# Side-chain replacements in a nanobody against a viral RNA polymerase

The target was a DNA-directed RNA polymerase sequence from a viral metagenome, possibly just one domain of the protein.

Target sequence: MDLHPEVKPIFRNEVNDALKQPRITMPFFTKYEFVVLMSARAQQIAEGSKPLVSLDGLRTSDPRFLDRVVRREIEQRKLPYLIRRQLPSGLSEYWSAQELELIW

Starting nanobody: QVQLQESGGGLVQAGGSLRLSCAASGNVDSILALGWYRQAPGKEREFVAAISRIGKARYADSVKGRFTISRDNAKNTVYLQMNSLKPEDTAVYYCASLDLDYWGQGTQVTVSS

The site consisted almost entirely of loops, mainly the target's N-terminus, the stretch from Ile24 to Thr30, and the C-terminal tail ending at Trp104. The nanobody met it with all three CDRs and the framework residues Tyr37 and Phe47. Numbering here runs sequentially along each chain and follows no antibody scheme.

All structures and effects on binding were computed, and none was measured. Each mutant was made from, and compared with, the working design, meaning the best one up to that point.

## 1. L100K

Replacing Leu100 in the binder's CDR3 with lysine was predicted to diminish binding. The leucine had rested against the target's Met1 and Thr25 and shared a backbone hydrogen bond with Met1. The mutant could not be placed reliably, perhaps because a charged tip suited this largely nonpolar contact poorly.

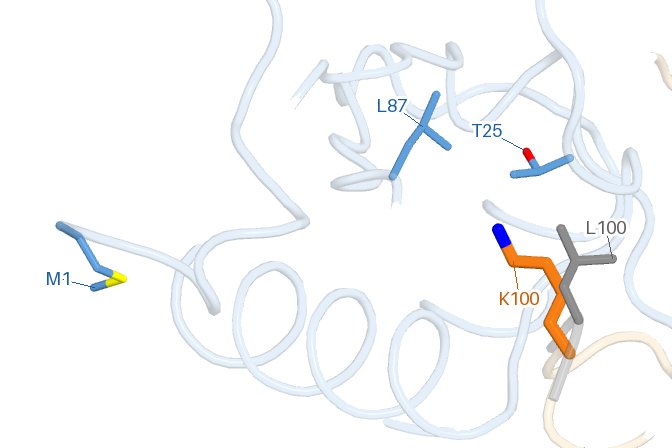
L100K beside target Met1, Thr25 and Leu87, with the old side chain in gray, the new one in orange and target residues in blue. Dashes in these pictures mark polar contacts in a single prediction; a bond that most other predictions lack is treated as absent in the text.

## 2. A50Q

A50Q, in CDR2, scored far below the working design. The alanine's methyl group had sat against the target's Met26 and Phe28, and no dependable complex emerged with glutamine. A longer, polar side chain probably found neither room nor hydrogen-bonding partners there.

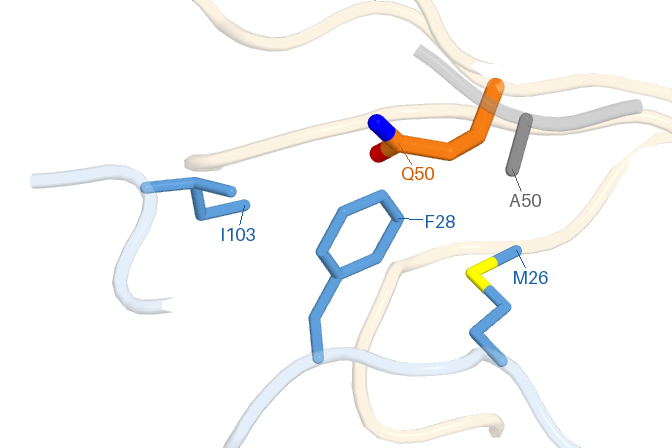
A50Q with target Met26, Phe28 and Ile103.

## 3. R58Y

Tyrosine in place of the binder's Arg58 was expected to hurt. This CDR2 arginine had lain along the target's Pro27 and Phe28. An aromatic ring can pair well with such residues, but the mutant's placement was uncertain, suggesting that arginine's flexibility or charged end mattered.

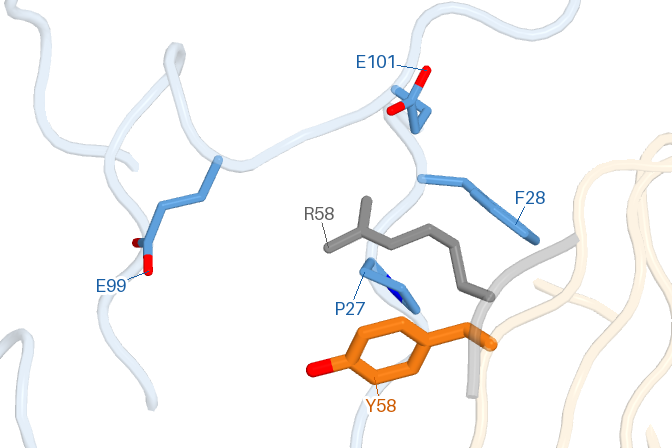
R58Y with target Pro27, Phe28, Glu99 and Glu101.

## 4. A50Y

A50Y was predicted to be very harmful. Alanine's snug contact with target Met26 and Phe28 gave way to a complex that could not be modelled with confidence. Since a ring fared as badly as an amide, bulk seemed the likelier problem.

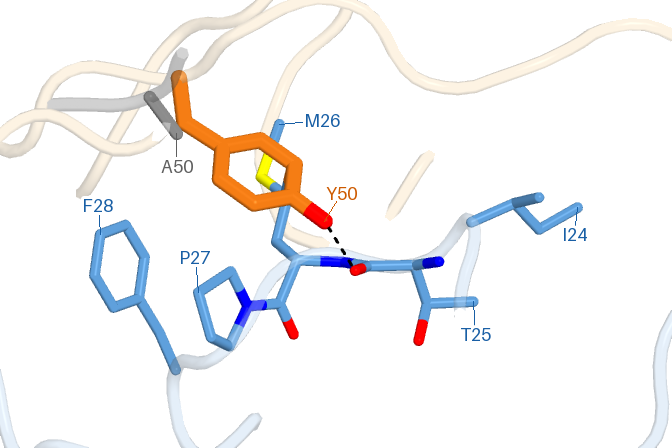
A50Y with the target stretch from Ile24 to Phe28.

## 5. D101G

Changing the binder's Asp101 to glycine was predicted to be harmless, with no real gain either. The CDR3 aspartate had only grazed the target's Met1 and Asp2, and glycine still grazed Met1. The side chain apparently contributed little, and the working design kept it.

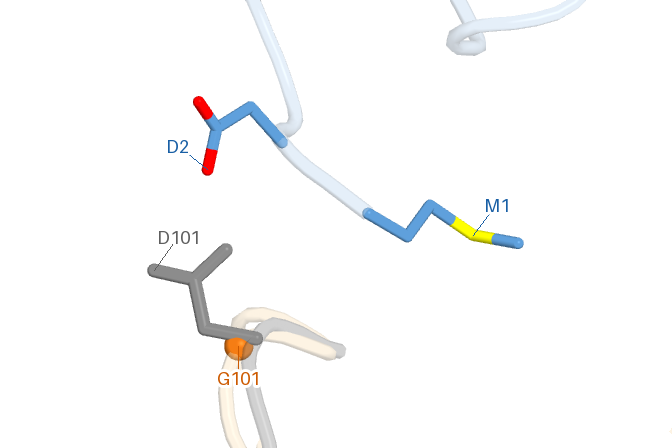
D101G with target Met1 and Asp2.

## 6. L34D

The CDR1 replacement L34D scored below the working design. Leucine had made only glancing contact with target Met26, yet the aspartate mutant had no convincing docked position. So light a contact hardly explained the result. This position usually points into a nanobody's core, where a charge may have disturbed the fold.

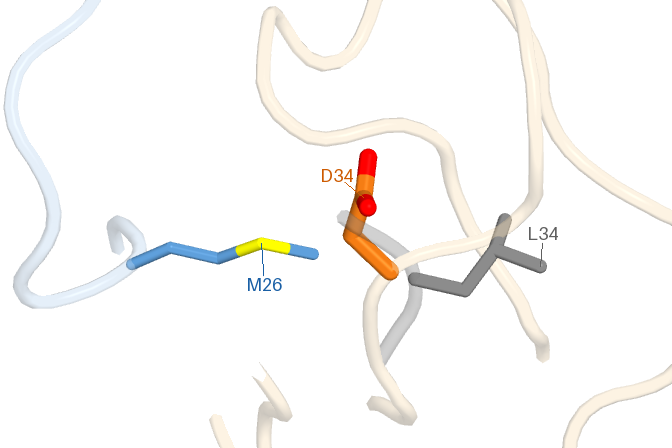
L34D with target Met26.

## 7. L100F

L100F was predicted to boost binding, and this mutant became the working design. The binder's leucine had engaged target Met1 and Thr25, whereas phenylalanine lay against Ile24, Thr25 and Pro88. The backbone hydrogen bond to Met1 disappeared, as did the contact between binder Phe47 and target Pro27. The ring's broader nonpolar surface may have outweighed those losses.

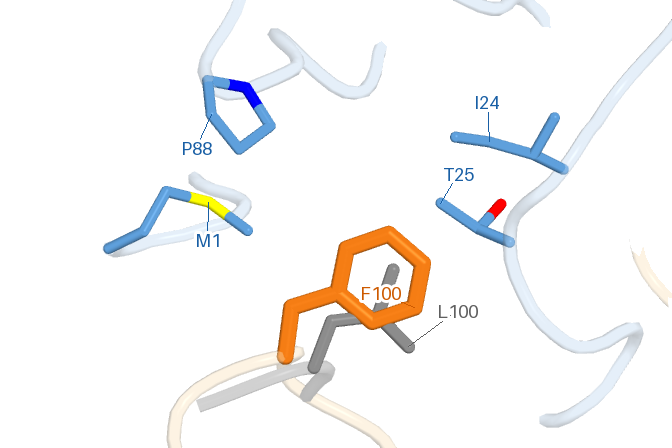
L100F with target Met1, Ile24, Thr25 and Pro88.

## 8. L32F

Phenylalanine at CDR1 position 32 was expected to help, so L32F was carried forward alongside L100F. Leucine had touched the target's Lys31 and Trp104, while the ring kept only Trp104. Elsewhere, binder Tyr37 gained target Met26 and binder Phe47 regained Pro27, although binder Leu98 lost Thr30. The benefit could have come from aromatic packing or from a small resettling of the whole interface.

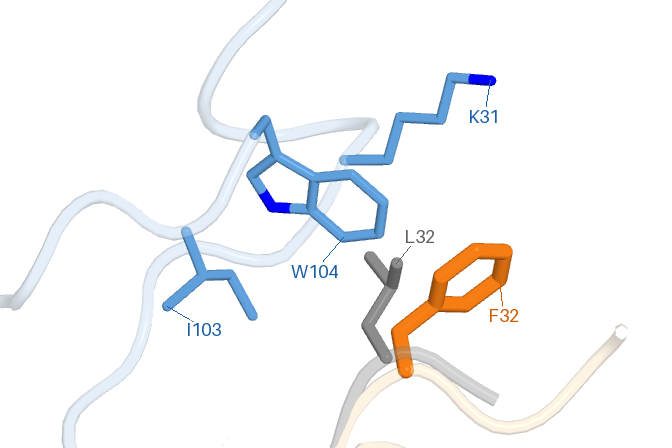
L32F with target Lys31, Ile103 and Trp104.

## 9. F32L, A50G and D99A

Together, F32L, A50G and D99A were predicted to diminish binding. The restored leucine reached target Lys31, Ile103 and Trp104. Glycine lost alanine's contact with Phe28 and only brushed Met26, while Ala99 kept a faint touch on Thr30 but not on Met1.

Nearby contacts shifted too. Binder Ala33 gained target Met26, and binder Phe47 moved from Pro27 to Ile24 and Met26. Binder Tyr37 lost Met26, and binder Arg58 lost Phe28. Looser packing around target Phe28 was a plausible cause, but no single replacement could be blamed.

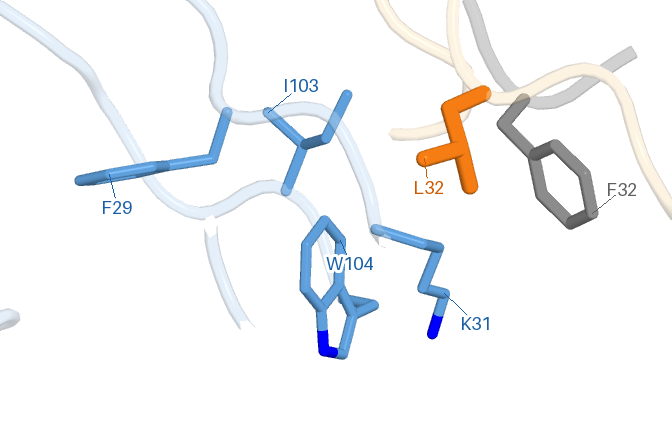
F32L with target Phe29, Lys31, Ile103 and Trp104.

## 10. A50V

A50V was expected to hurt badly. Valine is nonpolar, like the target's Met26 and Phe28 that alanine had contacted, but it too left the binder without a reliable placement. Even a modest, branched enlargement seemed to exceed the available space.

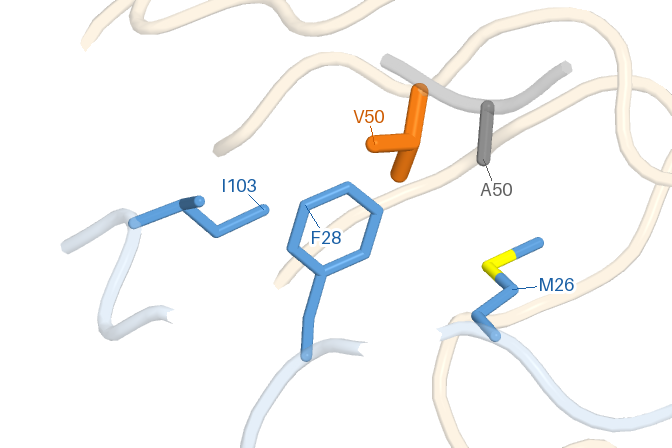
A50V with target Met26, Phe28 and Ile103.

## 11. A96K

Lysine in place of Ala96, at the base of CDR3, scored far below the working design. Both side chains only skimmed target Met26. Binder Tyr37 gained a hydrogen bond to the Met26 backbone, but binder Phe100 came away from target Ile24 and Thr25. Accommodating a long, charged residue may have displaced CDR3.

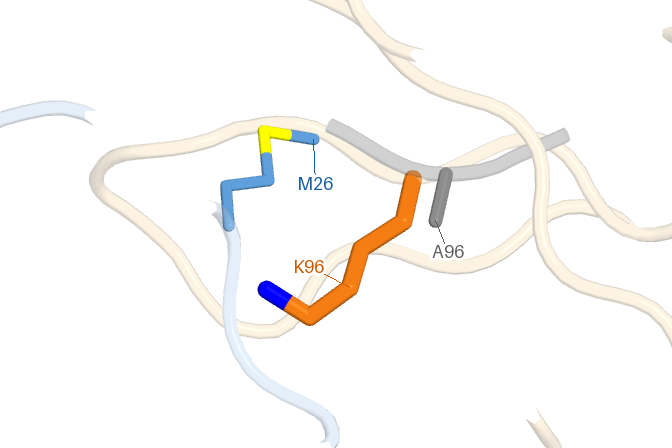
A96K with target Met26.

## 12. A33S

The CDR1 replacement A33S was predicted to diminish binding sharply. Alanine had pressed against the target's Phe28, and the serine mutant yielded no trustworthy complex. Serine adds only a hydroxyl, but burying one beside an aromatic ring without a partner could have been costly.

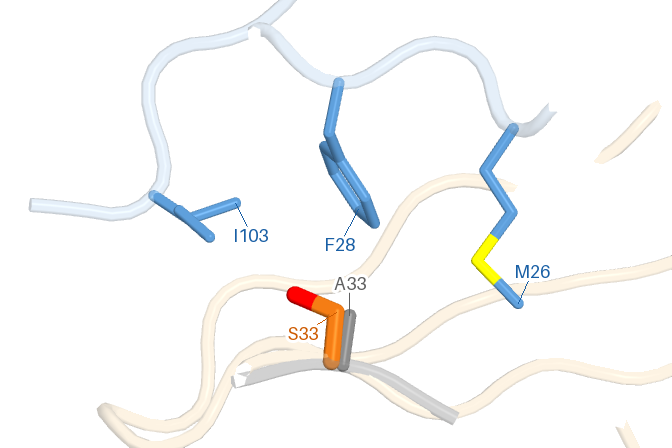
A33S with target Met26, Phe28 and Ile103.

## 13. A50E, R58M and A96W

The combination of A50E, R58M and A96W was predicted to be very harmful, and its position on the target was unresolved. In the working design, binder Ala50 had contacted target Met26 and Phe28, and binder Ala96 had grazed Met26. Binder Arg58 had lain against Pro27 and Phe28 and hydrogen-bonded to the backbones of target Pro27 and Glu99, despite the like charge of target Arg77 nearby.

Methionine could not supply those bonds, and glutamate and tryptophan probably crowded the alanine sites. Their separate effects remained unknown.

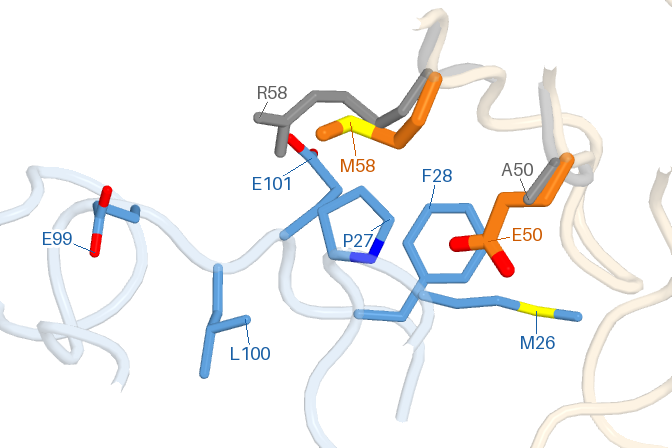
R58M and A50E, with the mutant laid onto the earlier design's pose, near target Met26, Pro27, Phe28, Glu99 and Glu101.

## 14. S97I

S97I, in CDR3, was expected to hurt severely. Serine had been at the very edge of contact with target Met26, and the isoleucine mutant could not be docked with confidence. The contacts offered no clear explanation, though a branched side chain might have altered the loop's shape.

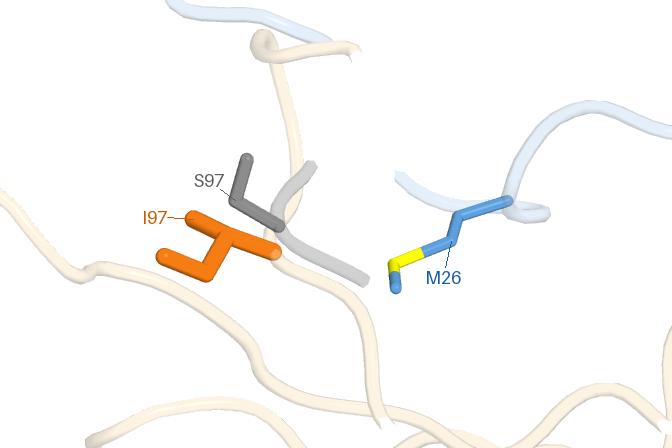
S97I with target Met26.

## 15. F32A, D99N and F100L

The mutant carrying F32A, D99N and F100L scored above the working design and replaced it. Alanine preserved the contact with target Trp104, so a ring was apparently not required at binder position 32. Asparagine kept aspartate's light touches on target Met1 and Thr30 and also brushed Leu3. The binder's restored Leu100 held Thr25 and exchanged Ile24 for Met1.

Removing a negative charge from CDR3 may have helped, but no mutant isolated D99N. The gain belonged to the combination, even though it removed both phenylalanines that had earlier been favored.

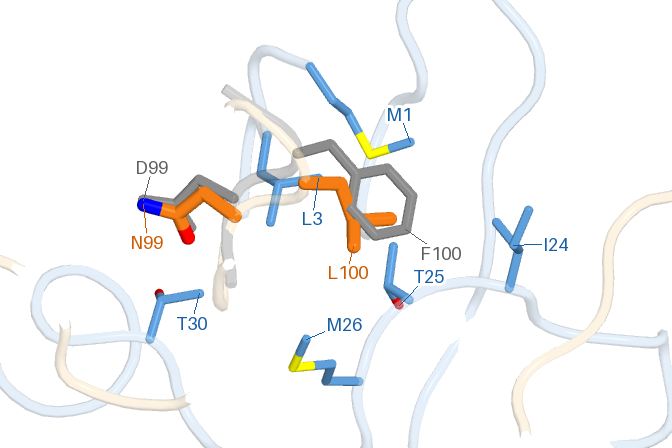
F100L and D99N with target Met1, Leu3, Ile24, Thr25, Met26 and Thr30.

## 16. L98Y

Tyrosine at CDR3 position 98 was predicted to be harmful. It kept leucine's contacts with target Met26 and Phe28, added Thr30, and hydrogen-bonded to the backbones of Phe29 and Thr30. However, binder Ala32 lost target Trp104 and binder Tyr37 lost Met26. The larger residue seemed to gain its local contacts at the expense of the wider fit.

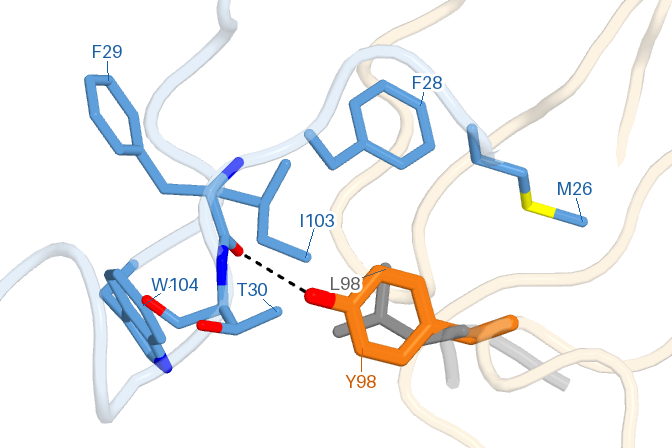
L98Y with target Met26, Phe28, Phe29, Thr30, Ile103 and Trp104.

## 17. L100K

In this background, L100K was predicted to diminish binding greatly. The binder's leucine had packed against target Met1 and Thr25, while lysine made no lasting contact with the target. As in the first mutant, the likely problem was a charge that favored water over this surface.

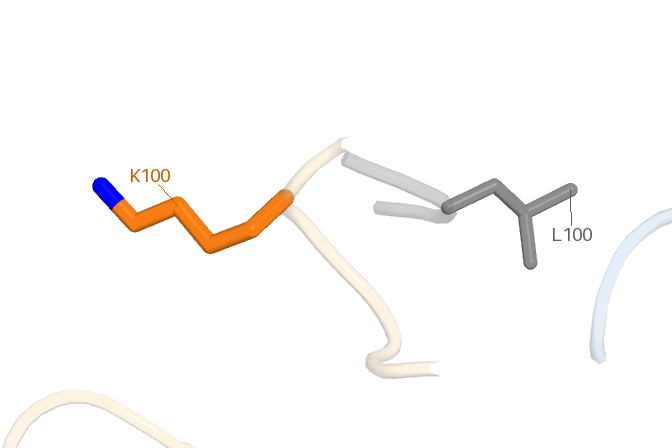
L100K with the old binder laid onto the new pose, where no target residue is close enough to be drawn.

## The final design and what the predictions favored

The best design overall was mutant 15, which differed from the start only by L32A and D99N. It scored far above the starting nanobody, and its predicted interface was moderately confident.

Final sequence: QVQLQESGGGLVQAGGSLRLSCAASGNVDSIAALGWYRQAPGKEREFVAAISRIGKARYADSVKGRFTISRDNAKNTVYLQMNSLKPEDTAVYYCASLNLDYWGQGTQVTVSS

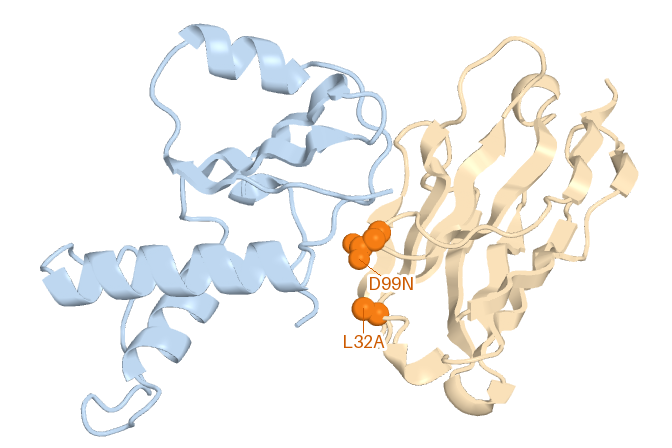
The whole final complex, with the target in pale blue, the binder in pale orange and the side chains that differ from the start as orange spheres.

The modelled interface centered on the target's Met26, Pro27 and Phe28. Against this nonpolar patch, the predictions favored alanine at binder positions 33 and 50, leucine at 98, and arginine at 58, which combined packing with hydrogen bonds to the target backbone. Binder Tyr37 and Phe47 flanked the patch, with Tyr37 also hydrogen-bonding to the backbone of target Ile24. On the target's tail, binder Ser52 and Ile54 contacted Ile103, while binder Lys56 formed a salt bridge with Glu101 and a hydrogen bond to the Leu102 backbone. These five supporting positions were never varied.

The edges allowed more choice. Binder position 100 favored a hydrophobic residue, leucine or phenylalanine, and position 32 reached target Trp104 with nonpolar side chains of quite different sizes. Asparagine at binder position 99 was supported only in combination, and position 101 tolerated glycine.

The predictions argued against anything larger than alanine at binder position 50, a hydroxyl at 33, tyrosine at 58 or 98, and isoleucine at 97, as well as aspartate at 34 and lysine at 96 or 100. Above all, they favored a close, nonpolar fit around the target's Met26 and Phe28, with small side chains where space appeared tight.